# Side-chain replacements in a nanobody against a mosquito MD-2-related protein

The target is the MD-2-related lipid-recognition domain-containing protein from the Culex pipiens complex.

Target sequence: MVKLRTFFITFWIFCLCKTNYAKFVFNFDLEDNFKQCEDGIPMPALNMSTLKFSELDDSSMQVTGKVIFEDNYPPPIALRLYSLRKMRGAWVPGELSRSDFDVCMKLQIPTEPWYTFTKHFQQKRCPFRKGHEEILPDVPYQDLGLGLPADFAGEWKIFLEIIVNRNGRKVKECLTIPTTILEV

Starting nanobody, numbered sequentially along the chain: QVQLQESGGGLVQPGGSLRLSCAASGLIDDITFMGWFRQAPGKEREFVAMIFWSGSSTDYADSVKGRFTISRDNGKNTVYLQMDSLKPEDTAVYYCAAVSPASGWLLNFGQKYSWGQGTQVTVSS

This is the structural model for those sequences.
């Protein structure tokens, strides 16, 4: 790392947008972990009320508890992740985003951000039916394998939309995760 | 794709008002935010205001807070920027923007912007 800094000083002159990869800790709001999105959009039908989030060390967190599926999640399960970040006193559209038509085939792929949690699922494939339960057994997490640029540090709001077909009807669910991205 | 059509620009005296409109069409189901940016001659495009597409939450640049209001029609694909107490420094081309999530196999760090053609706002005595 120190030897690479001399190389980066030389390269710095020719790059106005520096990208340094550092590990970040997503710091969820422990008192209000998940919030409803705008009025009229239901929260995901996932009972997460037993989840306990705790600090594991300076740079990592731990989650323990149960996730209960309170409605059906048949394939395809579309996912839309987007964000706001706070810049100069205003919330502006953030760079963190993801759109997938069907995450069911990707639940157990190790490079996906959800794999930190979904690798602990007993059921590896969709559909997840109403009443299904999964246990998170003291799962450590840090940056979810994302390798975020250092200039992403700051205050964020993450929006996660889940879109499924239930009984021939398209249903959208959404939750908001206020978070702080820290450079460590 | 999303197509955006702005209207409502013009010439106005300091202290005057204008209302900009932006109609969205095409693949609008992917939109997450809509907003307004502006670009004065010789300057970079800057953020003005945004509104959450499926709700009513808004935010503004500090330079326009209290003077500009972004809004949208219920059930319609049109966003408005009400500009009151206009100043000469508000002179710019105003661009409507629609923001959609990037797609991909792995997490992308960008959002997809769709832009309108721009509408000129000139504030002069």
């Amino acid at each position: 790392m120190v030897k690479l800094r001399t190389f980066f000083i030389t390269f710095w002159i020719f790059c106005l947008c520096k990208t340094n990869y550092a590990k970040f800790v997503f710091n969820f709001d422990l008192e209000d972990n998940f919030k409803q999105c705008e009025d009229g959009i239901p929260m995901p039908a996932l009972n997460m009320s037993t989840l306990k989030f705790s600090e594991l060390d300076d740079s990592s967190m731990q989650v323990t508890g149960k996730v209960i599926f309170e409605d059906n999640y048949p394939p395809p399960i579309a996912l839309r992740l987007y964000s706001l970040r706070k810049m100069r006193g205003a919330w502006v559209p953030g760079e963190l985003s993801r759109s997938d038509f069907d995450v069911c085939m990707k639940l157990q792929i190790p490079t996906e951000p959800w794999y930190t949690f979904t690798k602990h699922f007993q059921q590896k494939r969709c559909p997840f039916r109403k009443g299904h339960e999964e246990i998170l057994p003291d799962v450590p997490y840090q940056d979810l394998g994302l390798g975020l640029p250092a200039d992403f540090a700051g205050e964020w709001k993450i929006f996660l939309e889940i879109i499924v077909n239930r009984n021939g009807r398209k249903v959208k669910e959404c939750l908001t995760i206020p978070t702080t991205i820290l450079e460590v | 794709q999303v197509q955006l059509q702005e209207s409502g620009g013009g010439l106005v005296q300091p202290g005057g008002s204008l209302r900009l409109s932006c109609a969205a069409s095409g693949l609008i189901d992917d939109i997450t935010f809509m907003g307004w940016f502006r670009q004065a001659p010789g300057k970079e495009r800057e953020f003005v205001a945004m509104i959450f597409w499926s709700g009513s939450s808004t935010d503004y640049a500090d330079s326009v807070k209290g003077r500009f209001t972004i809004s949208r029609d219920n059930g319609k694909n049109t966003v408005y920027l009400q500009m009151d107490s206009l100043k000469p420094e508000d002179t710019a081309v105003y661009y409507c923007a629609a923001v959609s999530p990037a797609s991909g196999w792995l997490l992308n760090f960008g959002q997809k912007y769709s832009w309108g053609q721009g509408t000129q706002v000139t504030v002069s005595s």

All structures and effects on binding described here are computed rather than measured.

## Round 1: Q111I

Binder Gln111, in CDR3, hydrogen-bonds to the backbone of target Ser83 and Gly94. Replacing it with isoleucine is predicted to boost binding greatly. Ile111 rests against target Pro93, Gly94 and Glu95, while binder Ser54 gains hydrogen bonds to target Glu161 and Lys172. A compact, branched side chain may suit this target loop better than a long amide. The variant becomes the parent, the design on which further replacements are made.

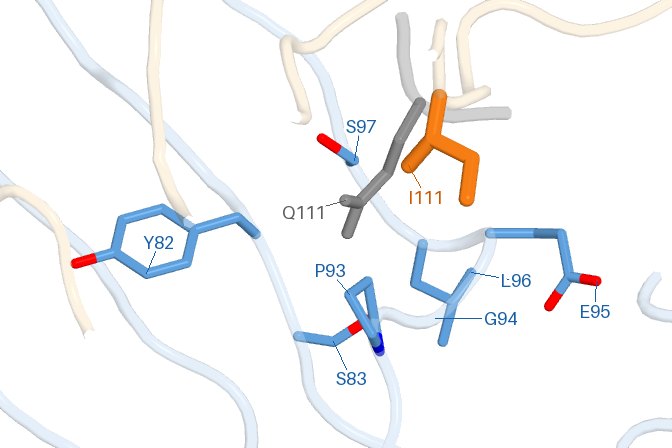
Q111I, with the old side chain in gray, the new in orange, and target residues including Pro93, Gly94 and Glu95 in blue. Dashes in these pictures mark polar contacts in a single prediction; some don't hold up in repeat predictions, and the text doesn't count them.

## Round 2: T32V

In CDR1, Thr32 lies against target Tyr82. With valine there, predicted affinity decreases, and the parent stays. Val32 keeps the tyrosine contact, but binder Ser54 loses its hydrogen bonds and binder Met50 leaves target Pro93. The local contact does not explain these more distant losses.

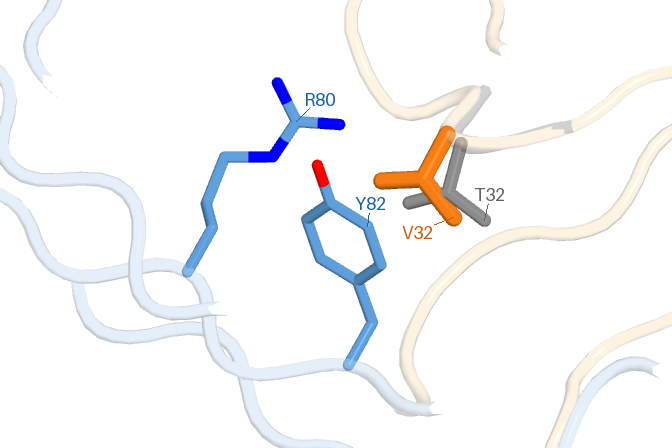
T32V beside target Arg80 and Tyr82.

## Round 3: M50V

Met50, in CDR2, touches target Leu84 and Pro93. Shortening it to valine is predicted to be severely damaging, so methionine is kept. The model finds no reliable placement for this variant. Valine probably lacks the reach and flexibility to fill this nonpolar patch.

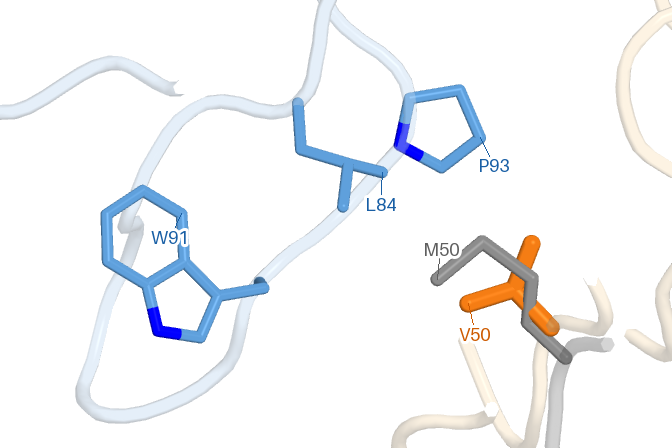
M50V with target Leu84, Trp91 and Pro93.

## Round 4: A102I and F109V

Both replacements fall in CDR3, where Ala102 grazes target Ser97 and Phe109 nestles among target Leu81, Leu96, Ser97, Arg98, Pro113 and Leu146. The variant is far less likely to bind, by the model, and is dropped. No dependable complex emerges. Loss of the large ring is a plausible cause, although the replacements are not tested separately.

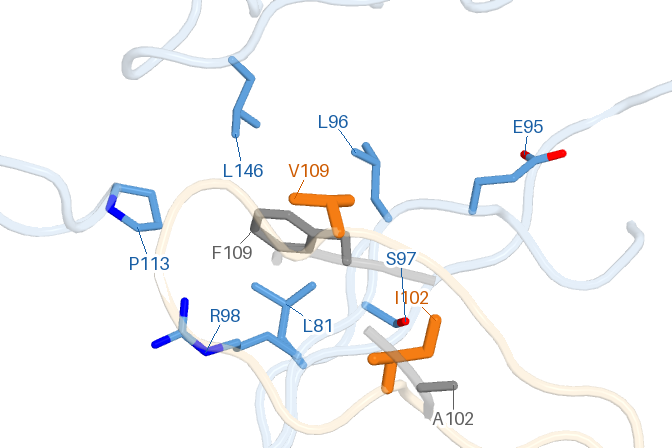
F109V and A102I, with target residues including Leu81, Leu96, Pro113 and Leu146.

## Round 5: I31V, S56R and N108S

This round alters every CDR. The backbone of Ile31 hydrogen-bonds to target Arg80, Ser56 brushes target Glu38, and Asn108 lightly meets target Ser97 and Arg98. Together the replacements are predicted to be strongly deleterious, and none is kept. Without a trustworthy structure, contacts cannot identify the cause.

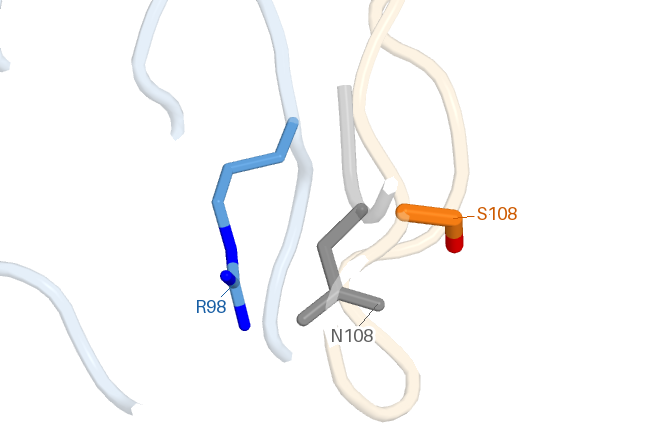
N108S near target Arg98.

## Round 6: T32V, A102I and S103P

In the parent, Thr32 leans on target Tyr82, Ala102 skims target Ser97, and Ser103 in CDR3 has no consistent partner. Predicted affinity increases sharply, making this combination the new parent.

Val32 stays on the tyrosine, and Pro103 just reaches target Ser99. Binder Ile102 and Gly104 now form backbone-to-backbone hydrogen bonds with that serine, and the backbone of binder Asp29 engages target Arg80. Proline and isoleucine both restrict backbone motion, so they may shape CDR3 for pairing with the target strand. No single replacement can take the credit. Notice that T32V is unfavorable alone, yet is carried forward in this company.

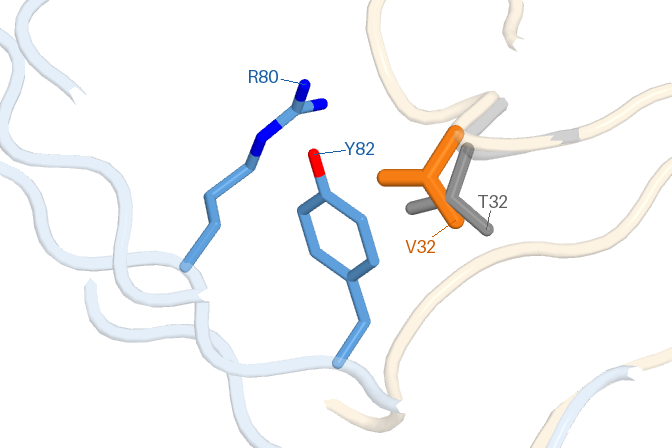
T32V next to target Arg80 and Tyr82.

## Round 7: F109Q

Binder Phe109 now contacts target Leu96. Glutamine in its place is predicted to diminish binding, and the parent is retained. Gln109 finds no lasting partner, which suggests that a polar amide is a poor substitute for a hydrophobic group here.

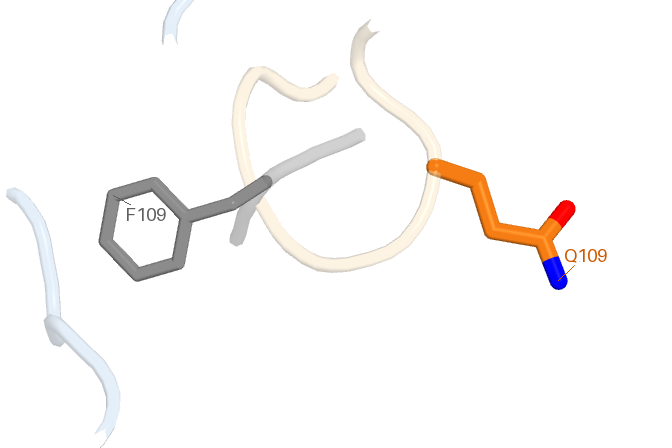
F109Q, with the old binder laid onto the new pose and no target residue close enough to draw.

## Round 8: L106G and I111T

Within CDR3, Leu106 has no stable contact, while Ile111 sits against target Gly94. The pair of replacements is predicted to be advantageous and is carried forward as the parent.

The backbone of Gly106 hydrogen-bonds to target Arg98 and Glu112, and Thr111 bonds to the backbone of target Gly94. Glycine may let the loop turn closer to the target, while threonine keeps isoleucine's branching and adds a hydroxyl. Their separate contributions are unknown.

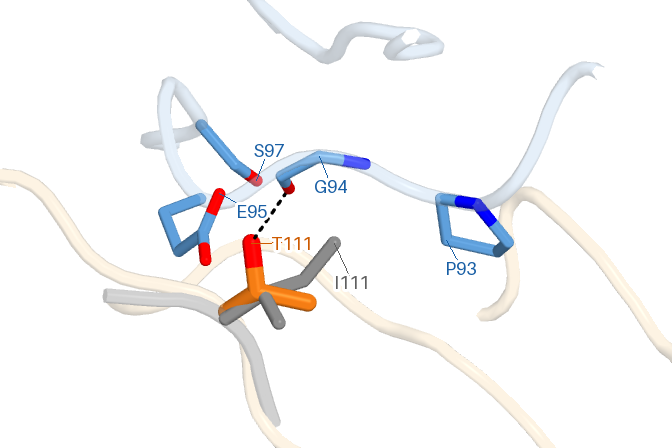
I111T with target Pro93, Gly94, Glu95 and Ser97.

## Round 9: P103G and T111L

Binder Pro103 makes glancing contact with target Ser99, and binder Thr111 holds its bond to target Gly94. Replacing both is predicted to be very damaging, so the parent stands.

Gly103 still grazes the serine. Leu111 spreads over target Pro93, Gly94, Glu95 and Ser97 but cannot make threonine's hydrogen bond, and binder Ile102 loses a bond to target Ser99. A looser loop or leucine's different shape could be responsible. Touching more residues need not mean fitting better.

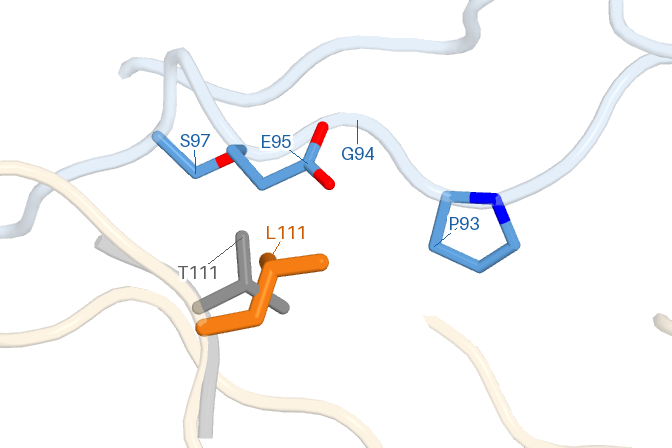
T111L against target Pro93, Gly94, Glu95 and Ser97.

## Round 10: I102T

Binder Ile102 holds target Ser99 through its backbone. Threonine is predicted to be neutral and is not adopted. Thr102 preserves the backbone-to-backbone bond, probably because this contact belongs to the main chain and both side chains branch alike, at the beta carbon.

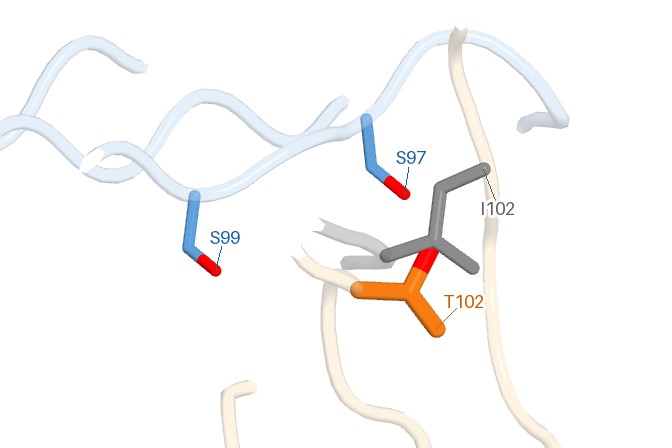
I102T beside target Ser97 and Ser99.

## Round 11: F109W

In this parent, Phe109 lies among target Leu81, Ser97, Arg98, Pro113 and Leu146. Tryptophan is predicted to be tolerated, with no clear gain, so phenylalanine stays. The larger ring shifts to a patch including target Leu96, Leu148, Pro149 and Phe152, and hydrogen-bonds to the backbone of target Leu146. This hydrophobic region seems to accommodate a bulky group in more than one way.

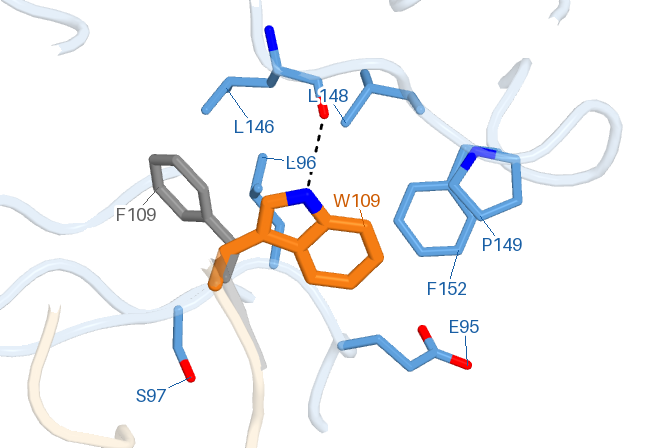
F109W among target residues including Leu96, Leu146, Leu148 and Phe152.

## Round 12: F52R, G55D and W105K

In CDR2, Phe52 covers target Glu38, Leu84 and Phe159, and Gly55 just meets the same glutamate. In CDR3, Trp105 brushes target Arg98, Lys106 and Glu112. Predicted affinity decreases steeply with these charged replacements, and they are discarded.

Arg52 forms a salt bridge with target Glu161 but leaves target Leu84. Asp55 puts a negative charge beside target Glu38, binder Ser56 and Ser57 lose their backbone bonds to that residue, and Lys105 makes only faint contact. Charge repulsion and lost nonpolar packing may outweigh the salt bridge.

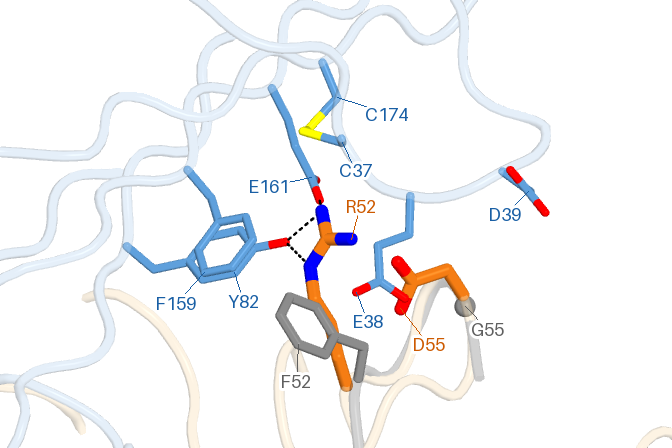
F52R and G55D, with target residues including Glu38, Tyr82, Phe159 and Glu161.

## Round 13: F33E and P103V

Phe33, in CDR1, presses against target Tyr82, Ser83, Leu84 and Pro93, whereas binder Pro103 only skims target Ser99. By the model, the variant is much less likely to bind, and the parent remains. Its placement is uncertain. Putting a carboxylate into a largely nonpolar site is the likelier problem, though losing proline may contribute.

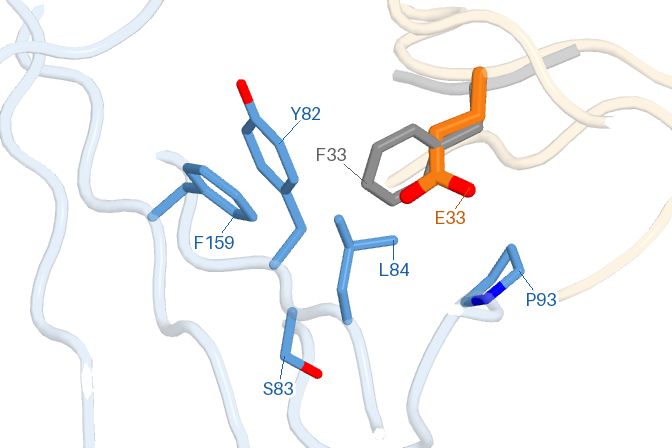
F33E, laid onto the earlier design's pose, with target Tyr82, Ser83, Leu84, Pro93 and Phe159.

## Round 14: P103G, F109I and T111V

Along CDR3, Pro103 borders target Ser99, Phe109 occupies the patch around target Leu81 and Leu146, and Thr111 bonds to target Gly94. The combination is predicted to be roughly neutral, leaving the parent unchanged.

Gly103 grazes target Arg98 and Ser99, Ile109 meets target Leu146, Leu148 and Phe152, and Val111 touches target Glu95. Because P103G is tolerated here, suspicion for round 9 shifts toward Leu111, which lacks the beta branch of valine, threonine and isoleucine. The accompanying F109I keeps that inference tentative.

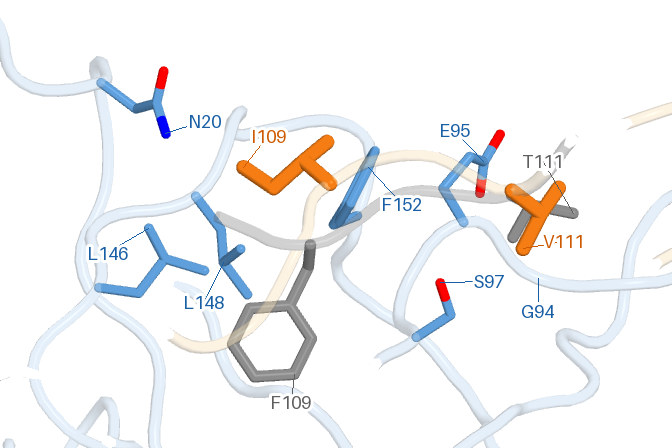
F109I and T111V, with target residues including Glu95, Leu146, Leu148 and Phe152.

## Round 15: P101N and T111L

Pro101, in CDR3, lies along target Ser97, Arg98 and Ser99, while binder Thr111 engages target Gly94. These replacements are predicted to diminish binding greatly and are set aside. The model cannot settle on a complex. Leucine at 111 is again suspect, but losing proline's packing and rigidity could matter as much.

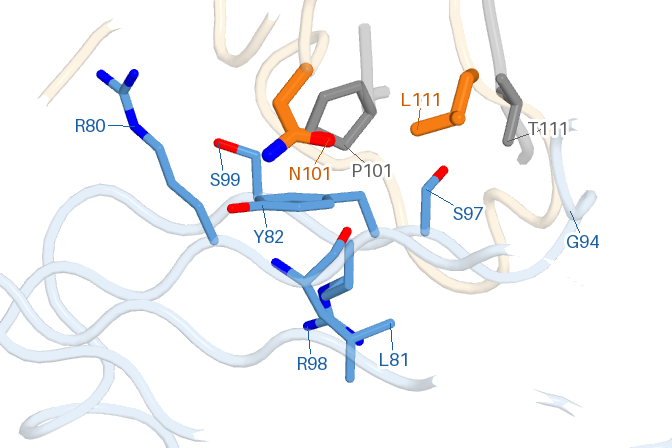
P101N and T111L, with target residues including Gly94, Ser97, Arg98 and Ser99.

## Round 16: D30A

Asp30, in CDR1, hydrogen-bonds through its backbone to target Arg80. Alanine is predicted to be deleterious, so aspartate is retained. Ala30 makes only marginal contact with the arginine. The negative side chain may help draw the positive arginine into position for the backbone bond.

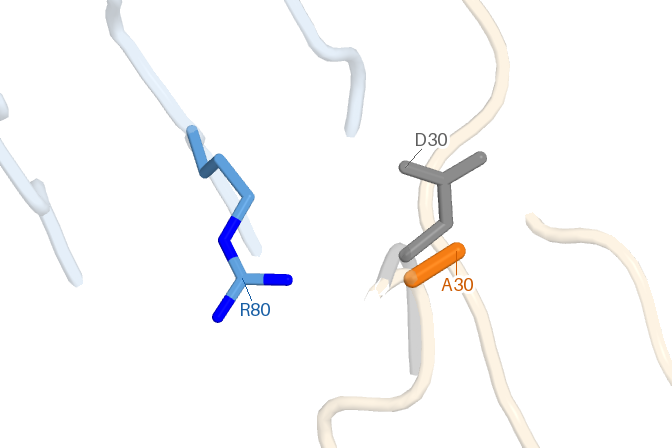
D30A near target Arg80.

## Round 17: F52D and F109E

Binder Phe52 contacts target Glu38, Leu84 and Phe159, and binder Phe109 rests on a patch including target Leu81, Pro113 and Leu146. Exchanging both rings for acids is predicted to be highly damaging, and the parent is kept. No credible bound arrangement is found. Both sites probably disfavor burying a charge, and target Glu38 may also repel Asp52.

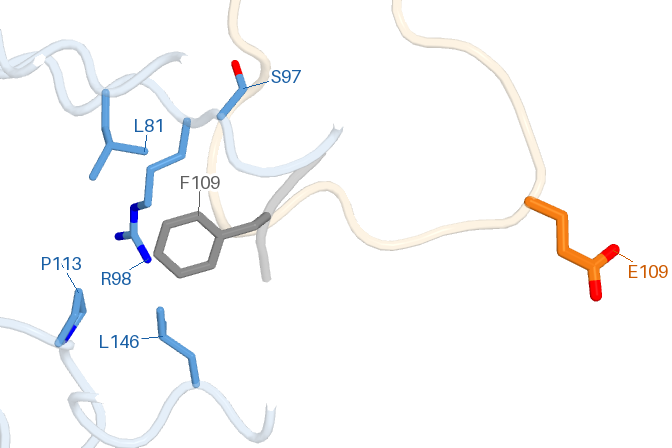
F109E, laid onto the earlier design's pose, with target Leu81, Ser97, Arg98, Pro113 and Leu146.

## The resulting design: T32V, A102I, S103P, L106G and Q111T

The best design overall is the parent from round 8. It is far more likely to bind than the starting nanobody, by the model, and its interface is predicted with confidence.

Final sequence: QVQLQESGGGLVQPGGSLRLSCAASGLIDDIVFMGWFRQAPGKEREFVAMIFWSGSSTDYADSVKGRFTISRDNGKNTVYLQMDSLKPEDTAVYYCAAVSPIPGWGLNFGTKYSWGQGTQVTVSS

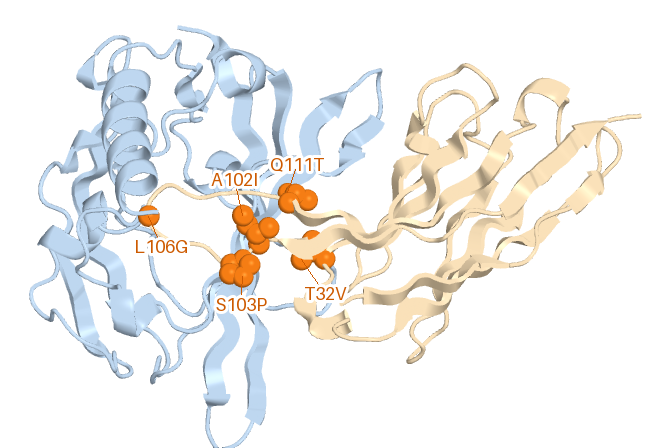
The whole final complex, with the target in pale blue, the binder in pale orange, and side chains that differ from the start as orange spheres.

## What this target wants from a binder

The predictions favor substantial hydrophobic side chains at binder positions 33, 50 and 52, where phenylalanine, methionine and phenylalanine surround target Leu84. They also favor a bulky hydrophobic residue at 109, near target Leu146: phenylalanine, tryptophan or, in one combination, isoleucine.

Elsewhere in CDR3, the preference seems to be for a backbone that can hydrogen-bond along target Ser97 to Ser99. The favored loop has Pro101, isoleucine or threonine at 102, Pro103 and Gly106, although Pro103 is replaceable in at least one setting. Position 111 does best with a compact, beta-branched residue beside target Gly94. In CDR1, Asp30 is worth keeping near target Arg80.

The predictions argue against shortening binder Met50 to valine or making position 109 polar. On evidence from combined replacements only, they also discourage charges at 33 and 52, leucine at 111, and an acid at 55 facing target Glu38.